The target was a DUF1904 domain-containing protein from Shewanella.

Target sequence: MPHIRVSGIPEAAVATLSIDLLKALADICQAKPESFILDWINSNSYRDGDQIKDIAQVEVLWFPKDPETHHRAQTVIREALLKVYPGLKHVIVMFRELEPSTYYKDGQHY

Starting nanobody, numbered sequentially rather than by an antibody scheme: EVQLVESGGGVVQPGGSLRLSCVASRIDVSKDNMAWYRQTPGNQRDWLATILRNGATDYADSVKGRFTVSRDNAKNTVYLQMNSLRPEDTALYYCRDLNGDYWGQGTLVTVSS

Computed backbone of the complex, before any changes:
Amino acid sequence: MPHIRVSGIPEAAVATLSIDLLKALADICQAKPESFILDWINSNSYRDGDQIKDIAQVEVLWFPKDPETHHRAQTVIREALLKVYPGLKHVIVMFRELEPSTYYKDGQHY
Amino acid sequence: EVQLVESGGGVVQPGGSLRLSCVASRIDVSKDNMAWYRQTPGNQRDWLATILRNGATDYADSVKGRFTVSRDNAKNTVYLQMNSLRPEDTALYYCRDLNGDYWGQGTLVTVSS
Repeated sequence: MPHIRVSGIPEAAVATLSIDLLKALADICQAKPESFILDWINSNSYRDGDQIKDIAQVEVLWFPKDPETHHRAQTVIREALLKVYPGLKHVIVMFRELEPSTYYKDGQHY
Repeated sequence: EVQLVESGGGVVQPGGSLRLSCVASRIDVSKDNMAWYRQTPGNQRDWLATILRNGATDYADSVKGRFTVSRDNAKNTVYLQMNSLRPEDTALYYCRDLNGDYWGQGTLVTVSS
């Protein structure tokens, strides 16, 4: 059920990320890697009329986790991103808390 | 491997009470979101109650006011206190680890006169 959305890097880099990143995150969460979905988000970001090309943005949507888990997950995400796309100036990781009672899979909520 | 083991099921008369236990191993329930479900033969599992890692709880309308979910982190155990039981509460009761998506084996509750 964790959803990981990445923008600011090429699609091929996100496909490369998917090889090991989801297994590492599943281990941190005591979860199964097949419960994770990694999406590439095609977007253009701007500041002062110029396109930003050196900032990666990662949004993680998951059920409530403790602060230690957030810190470990962002560390693993940041390191993986820098490995697949080393030209990044900044890596931003945001966590969004999902409520199980409003998260449906195949017609039933969690 | 993660294990969830339910216990405390049995036969009880209408209006009675039972407390179900779910003992976890190889996961830490204090860091997890836990839920109770029940299933009757030929039907899908129905959600009953959730307890989030921060202690917040939520209940299905069919059991709200009668059932209470709680947790004892020192015992790595989740409970379902069931009061004012009715014949329609007869089912196999499961606990579920929502983060890891693990299920227990279930414990049978029979409510009959």

All structures and binding outcomes described here were computed, and none was measured.

Arg26Leu/Gly100Pro/Asp101Gly in the binder greatly weakened predicted binding to the target. In the starting nanobody, Arg26 in CDR1 grazed target Gln30, Gly100 in CDR3 lay lightly against the target's Gln30 to Lys32 loop, and Asp101 made a backbone hydrogen bond to target Lys32. The mutant could not be placed on the target with confidence. Adding a rigid proline and moving the glycine along by one position may have reshaped CDR3, although the three effects could not be separated. The starting sequence remained the parent.

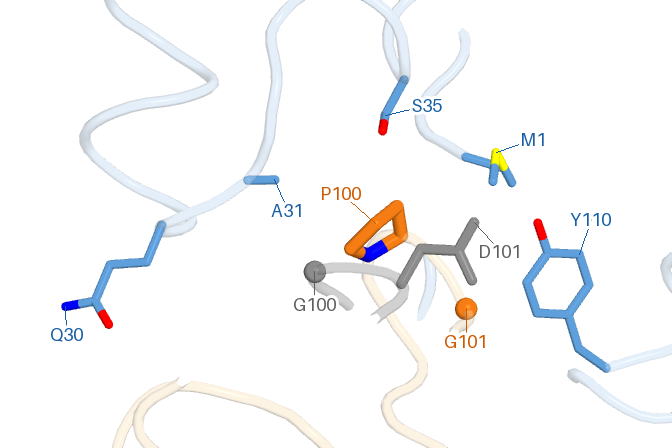
Gly100Pro and Asp101Gly near target Gln30, Ala31 and Ser35, with old side chains in gray, new ones in orange and target residues in blue. Dashes in these pictures mark polar contacts in a single prediction; the text goes by what most predictions agree on, which may be fewer bonds.

Asn99Phe left the nanobody a weaker binder in the prediction and was dropped. Binder Asn99 in CDR3 had been loosely surrounded by target Met1, Cys29, Ala31, Phe63, Pro64 and Lys65. With phenylalanine there, no reliable complex emerged. Several of those neighbors are nonpolar, but the space between them was perhaps too tight for an aromatic ring.

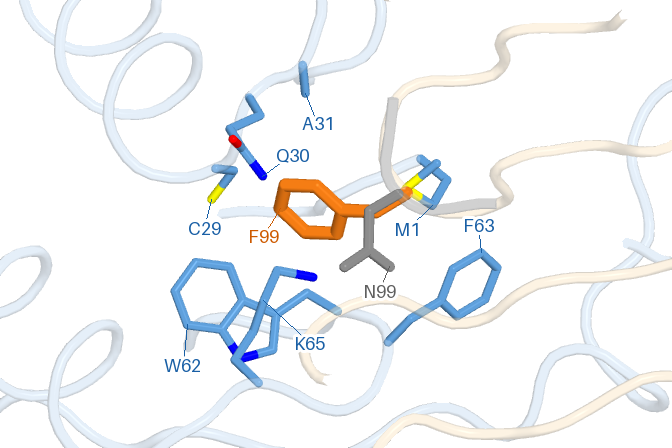
Asn99Phe, laid onto the parent's pose, among target Met1, Cys29, Ala31, Phe63 and Lys65.

Relative to the parent, Asp28Ser/Arg53Glu/Asn99Glu made the nanobody a better predicted binder, and this design became the new parent. Where asparagine had made only glancing contacts, binder Glu99 rested against target Lys65 and formed a salt bridge with it. In CDR1, Ser28 gained a backbone hydrogen bond to target Gln30, and the unchanged binder Asp32 also began to hydrogen bond to that glutamine.

There were costs as well. In CDR2, Glu53 still met target Lys65 and Asp66, but it lost the arginine's packing against target Pro64 and its bond to the Lys65 backbone, and it put a negative charge beside Asp66. Binder Asp101 also lost its bond to target Lys32. The new salt bridge was a plausible source of the net gain, but no mutation was isolated here.

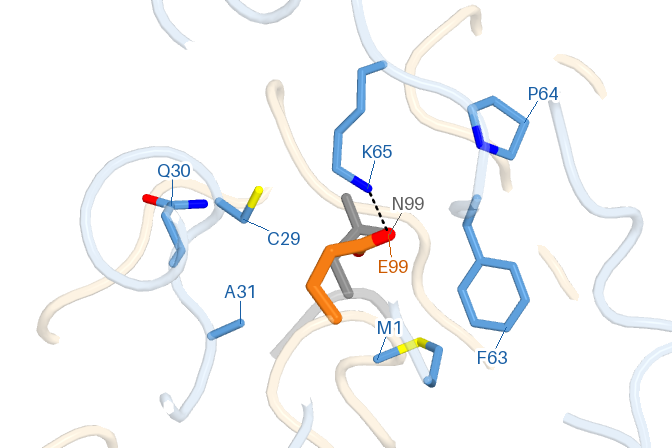
Asn99Glu with target Met1, Ala31, Phe63, Pro64 and Lys65.

The computed effect of Asp32Ser/Glu99Thr/Gly100Arg was strongly unfavorable for binding, so the parent was kept. The mutations removed the binder aspartate that bonded to target Gln30 and the glutamate that paired with target Lys65. They also put a long, positive side chain near target Lys32. No dependable pose was found, and lost polar contacts, crowding or charge repulsion could each have contributed.

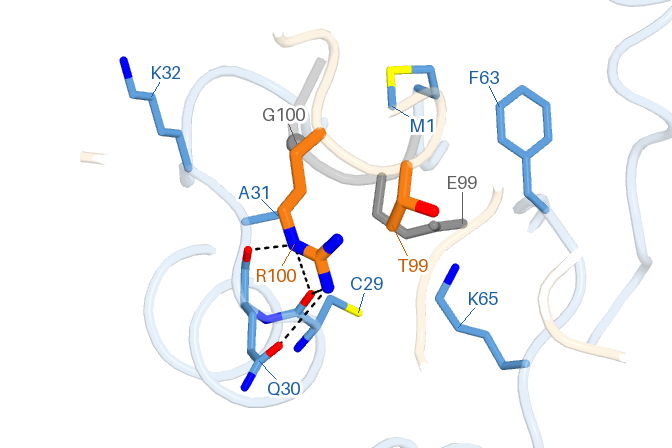
Gly100Arg and Glu99Thr beside target Gln30, Ala31, Lys32 and Lys65.

Versus the parent, the Leu52Ile/Glu99Leu/Gly100Met design was predicted to be by far the weaker binder and was discarded. Binder Leu52 in CDR2 had sat against target Pro64 and Pro100, and isoleucine kept its nonpolar character while moving the branch point. Leucine at binder position 99 could not form the salt bridge to target Lys65, and methionine added bulk where there had been no side chain. With the pose uncertain, none of these could be singled out.

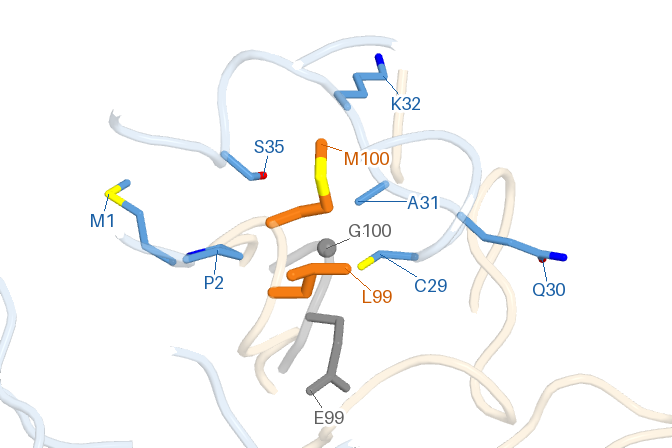
Glu99Leu and Gly100Met near target Met1, Cys29, Gln30, Ala31 and Lys32.

Glu53Arg/Asp58Glu/Glu99Asn was about indistinguishable from the parent in predicted binding. Two of these mutations restored starting residues: binder Arg53 regained contact with target Pro64, while Asn99 gave up the salt bridge to target Lys65. Binder Asp58 had been close to the like-charged target Glu99, and the longer Glu58 hydrogen bonded to target Ser101 instead. The bonds from binder Ser28 and Asp32 to target Gln30 disappeared, and the one from binder Asp101 to target Lys32 returned. Gains and losses apparently balanced, and the parent stayed.

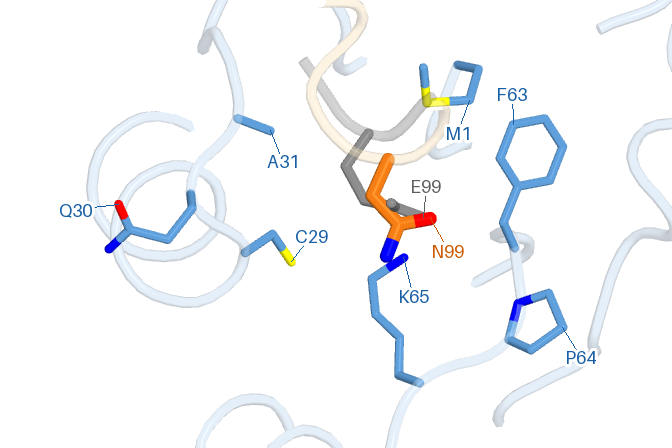
Glu99Asn among target Met1, Ala31, Phe63, Pro64 and Lys65.

Ser28His/Asp32His/Glu53Gln in the binder left modelled binding essentially as it was. His28 kept the backbone hydrogen bond to target Gln30. His32 preserved the aspartate's contacts with that glutamine and added a bond to the backbone of target Cys29. Gln53 removed the like-charge pairing with target Asp66 and bonded to the target backbone at Pro64 and Asp66. The contacts did not explain why these additions brought no benefit, and the mutations were not carried forward.

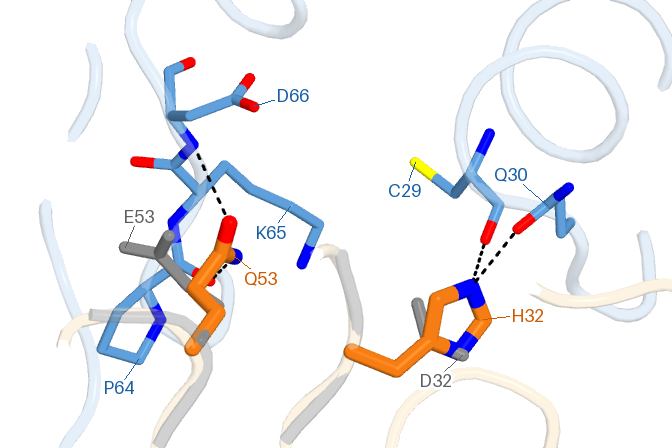
Glu53Gln and Asp32His with target Cys29, Gln30, Pro64, Lys65 and Asp66.

Gly100Lys left the nanobody a much weaker predicted binder and was rejected. Replacing the glycine that skimmed target Gln30, Ala31 and Lys32 was enough on its own to lose a well-defined complex. Repulsion from target Lys32 was possible, but uncharged proline and methionine had also appeared here in poor designs. That suggested a lack of room, or a need for a backbone conformation that glycine adopts more easily than other residues.

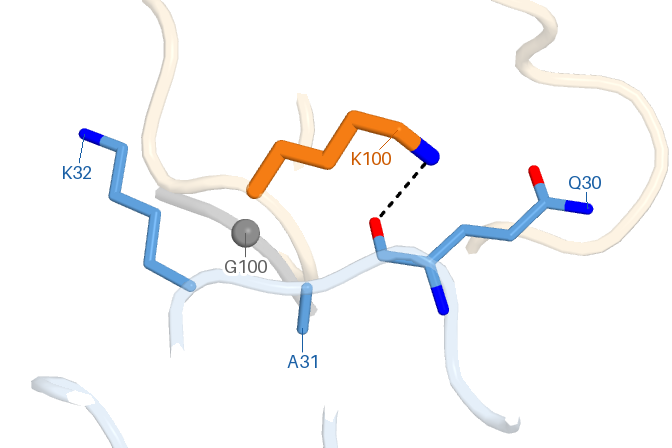
Gly100Lys next to target Gln30, Ala31 and Lys32.

Compared with the parent, Glu99Pro made the nanobody a far poorer binder in the model, and it was not kept. Binder Glu99 had both packed against target Lys65 and paired with its charge, whereas the mutant had no trustworthy placement. Proline lacks the charge and the backbone NH and restricts the chain, so it may have distorted CDR3 as well as removing the salt bridge.

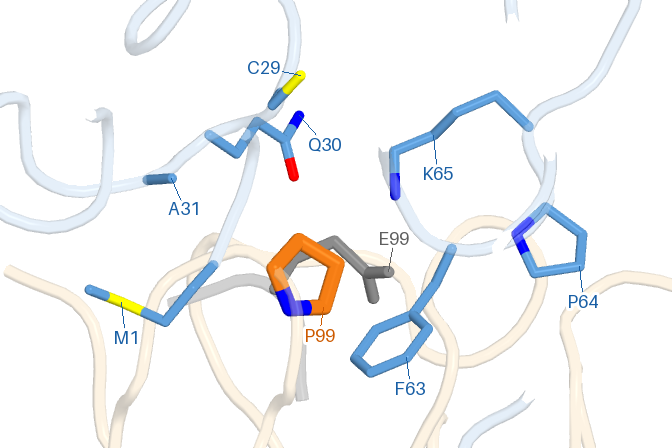
Glu99Pro near target Cys29, Ala31, Phe63, Pro64 and Lys65.

The predicted effect of Glu53Asp/Gly100Leu/Tyr102Phe on binding was highly unfavorable, and the parent was retained. Two mutations were conservative: binder residue 53 stayed acidic at a site beside target Lys65 and Asp66, and binder Tyr102, which had leaned on target Lys32, lost only its hydroxyl. Leucine in place of Gly100 was the likeliest reason that no convincing complex formed, though it was not tested alone.

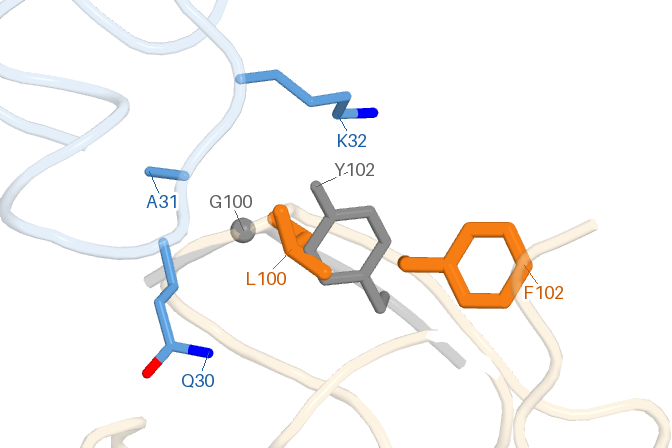
Gly100Leu and Tyr102Phe alongside target Gln30, Ala31 and Lys32.

Against the parent, the Ile27His/Lys31Met/Leu98Trp design was expected to be much the weaker binder and was set aside. In CDR1, Ile27 had packed against target Gln30, and Lys31 had formed a salt bridge with target Glu68 that methionine could not make. In CDR3, Leu98 had nestled among target Phe63, Pro100 and Tyr110, a hydrophobic patch where tryptophan may have been too large. The mutant gave no reliable pose, and any of the three changes could have been responsible.

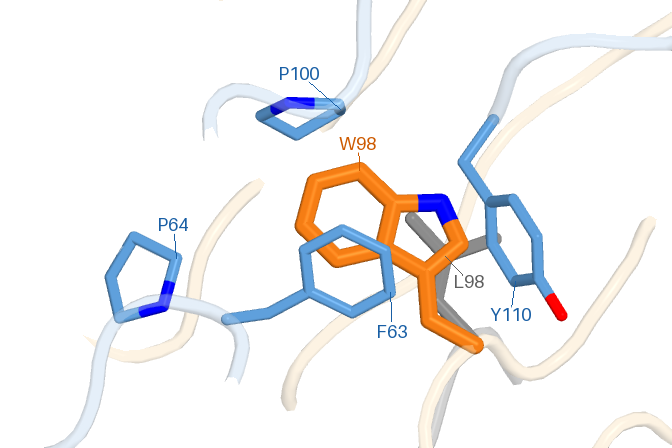
Leu98Trp among target Phe63, Pro64, Pro100 and Tyr110.

Gly100Phe was predicted to bind far more loosely than the parent and went no further. The glycine's light contact with target Gln30, Ala31 and Lys32 gave way to an uncertain placement of the whole binder. A neutral aromatic residue and a positive one had now each done this alone, which pointed to size or backbone geometry more than to charge.

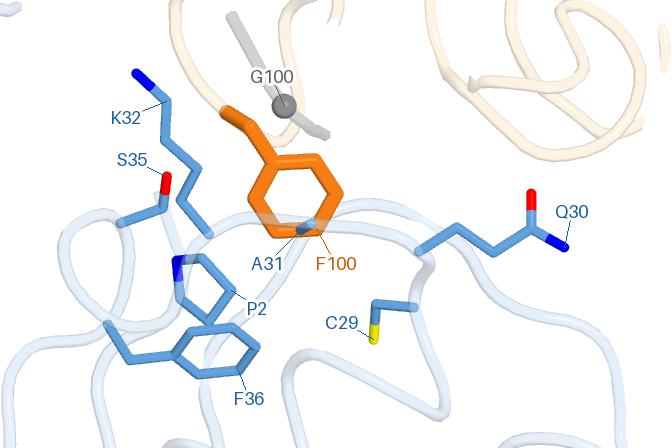
Gly100Phe near target Gln30, Ala31, Lys32, Ser35 and Phe36.

Ser28Thr in the binder left predicted binding about unchanged, so the parent kept its serine. Both residues made the same backbone hydrogen bond to target Gln30. A main-chain contact need not depend much on the side chain, and threonine's extra methyl group seemed neither to help nor to interfere.

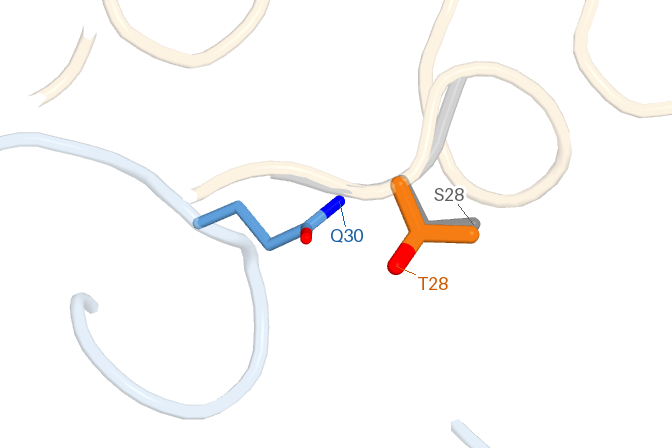
Ser28Thr beside target Gln30.

Ser28Asp left the nanobody a stronger predicted binder and gave the new parent. It restored the starting residue while keeping binder Glu53 and Glu99, which suggested that the earlier gain had not depended on serine. Binder Asp28 made the same backbone hydrogen bond to target Gln30 as Ser28, so the contacts did not account for the improvement. An effect on CDR1 shape or on longer-range electrostatics was possible.

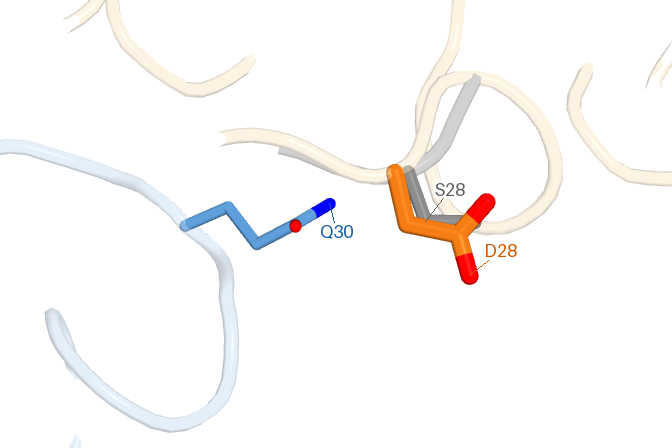
Ser28Asp beside target Gln30.

Relative to this parent, Asp32Met/Asn33Leu/Glu53Lys made the nanobody a much poorer binder in the prediction and was dropped. Binder Asp32 had hydrogen bonded to target Gln30, and binder Asn33 to the backbone of target Pro64. Neither nonpolar replacement could make such a bond with its side chain. Lysine at binder position 53 might have complemented target Asp66, but no credible complex was obtained. Since the earlier Asp32His design had kept its bond to Gln30, either lost bond could have mattered here.

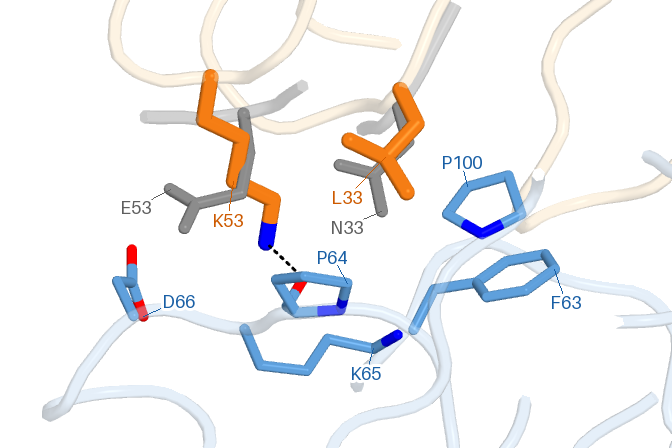
Glu53Lys and Asn33Leu with target Phe63, Pro64, Lys65 and Asp66.

The modelled effect of Ile27Lys/Asp28Leu/Asn33Trp was very unfavorable for binding, and the parent stood. Binder Ile27 and Asp28 had held target Gln30 through packing and a backbone hydrogen bond, while Asn33 had reached the main chain of target Pro64. The mutant could not be positioned reliably. Tryptophan was probably ill suited to a close polar contact made by a small amide, although the other two CDR1 mutations may have shared the blame.

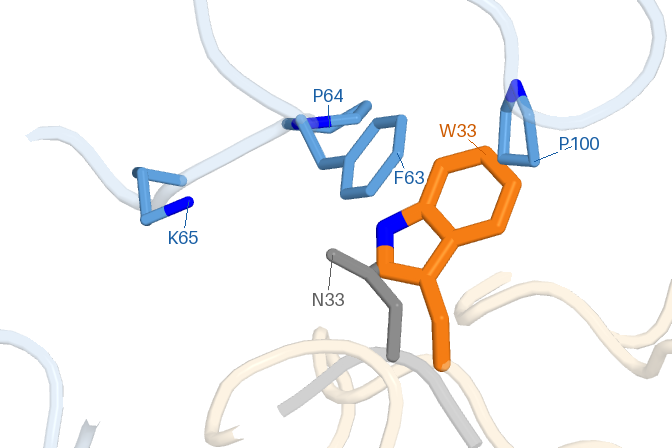
Asn33Trp near target Phe63, Pro64, Lys65 and Pro100.

Versus the parent, the Val29Ser/Asp32Ser/Glu53Tyr design was predicted to be the stronger binder, and it became the parent. Binder Tyr53 lay across target Pro64, Lys65 and Asp66 and hydrogen bonded to the Lys65 backbone, without the glutamate's like charge next to Asp66. Binder Ser32 lost the aspartate's hydrogen bond and only brushed target Gln30, so that bond was dispensable in this design. Binder residue 29 made no consistent contact as either valine or serine. Tyrosine offered the most direct explanation, but the three mutations were not separated.

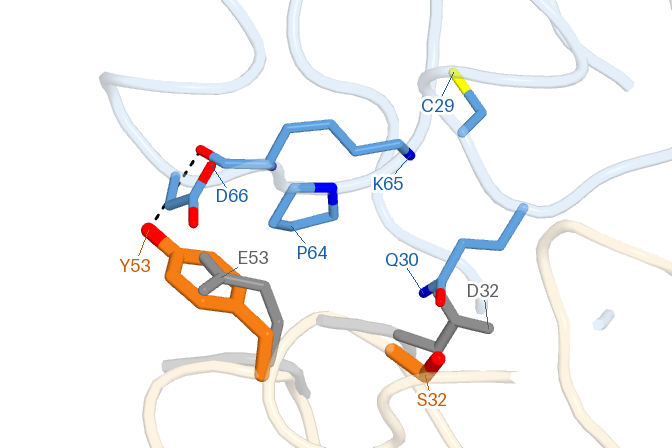
Glu53Tyr and Asp32Ser with target Gln30, Pro64, Lys65 and Asp66.

Arg96Ser was computed to bind more loosely than the parent and was not adopted. Binder Arg96 in CDR3 had rested against target Tyr110, whereas the short serine made no lasting contact. Two backbone hydrogen bonds present in the parent also disappeared, from binder Arg45 to target Gln108 and from binder Gly100 to target Lys32. A new bond from binder Ser32 to target Gln30 and packing of binder Glu99 against target Phe63 did not compensate. The long arginine probably helped seat the nanobody against the target's C-terminal end.

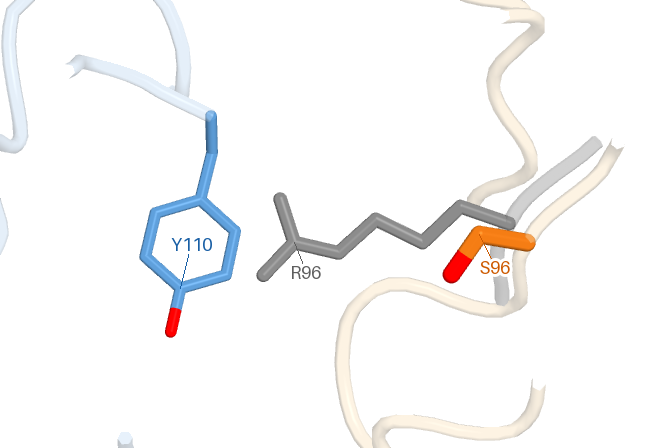
Arg96Ser next to target Tyr110.

Asp28Glu/Asn33Trp/Tyr53Asp in the binder sharply weakened predicted binding and was discarded. Glu28 lengthened a residue that had bonded to target Gln30 through its backbone. Trp33 removed the amide that bonded to target Pro64, and Asp53 replaced the tyrosine's broad contact with a short acid near target Asp66. No well-defined complex resulted, as in the other designs that replaced binder Asn33, although that residue was never mutated alone.

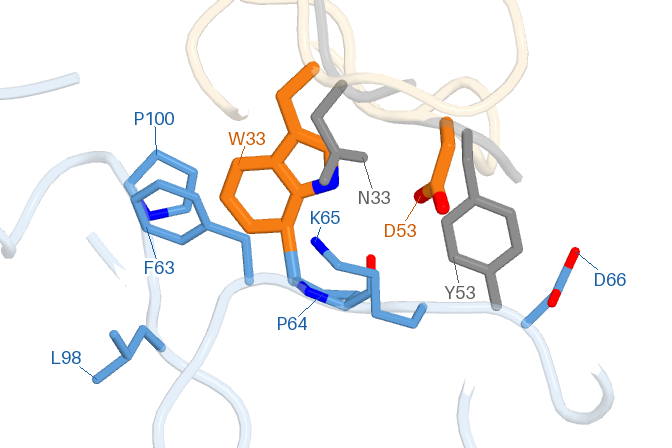
Asn33Trp and Tyr53Asp with target Phe63, Pro64, Lys65, Asp66 and Pro100.

The best design overall carried Val29Ser/Asp32Ser/Arg53Tyr/Asn99Glu relative to the starting nanobody. It was predicted to bind far better than the start, with a confidently modelled interface.

Final sequence: EVQLVESGGGVVQPGGSLRLSCVASRIDSSKSNMAWYRQTPGNQRDWLATILYNGATDYADSVKGRFTVSRDNAKNTVYLQMNSLRPEDTALYYCRDLEGDYWGQGTLVTVSS

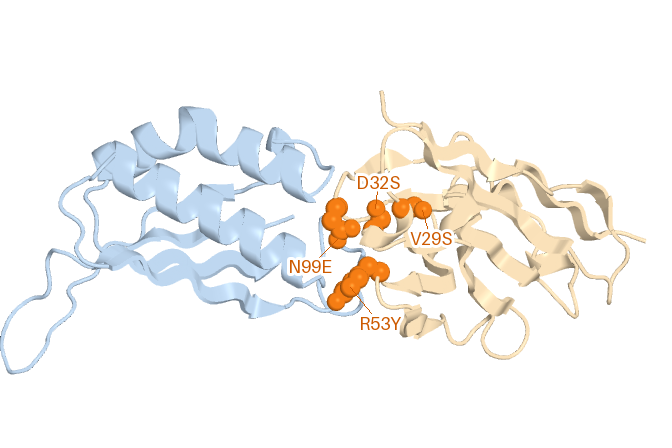
The whole final complex, with the target in pale blue, the binder in pale orange and the side chains that differ from the start as orange spheres.

The predictions favored a binder that engaged three parts of the target. Along the target's Phe63 to Glu68 stretch, they favored an acid at binder position 99 to pair with Lys65, a small amide at 33 to bond to the Pro64 backbone, and a tyrosine at 53 to cover Pro64 to Asp66. Binder Lys31 supplied a positive charge for target Asp66 and Glu68. At the target's Gln30 to Lys32 loop, they favored glycine at binder position 100 and aspartate over serine at 28, with binder Ile27 and Tyr102 providing packing. Toward the target's C-terminus, they favored the long binder Arg96 against Tyr110, beside a medium-sized hydrophobic residue, binder Leu98, that met target Phe63, Pro100 and Tyr110. Framework residues Gln44, Arg45 and Trp47 contacted target Gln108 and His109 but were never varied.

Binder positions 28, 32 and 53 accepted several polar or charged residues. The predictions argued most clearly against a large side chain at 100, proline or phenylalanine at 99, and shortening Arg96 to serine. On the weaker evidence of combined mutations, they also argued against bulky nonpolar residues in place of binder Asn33.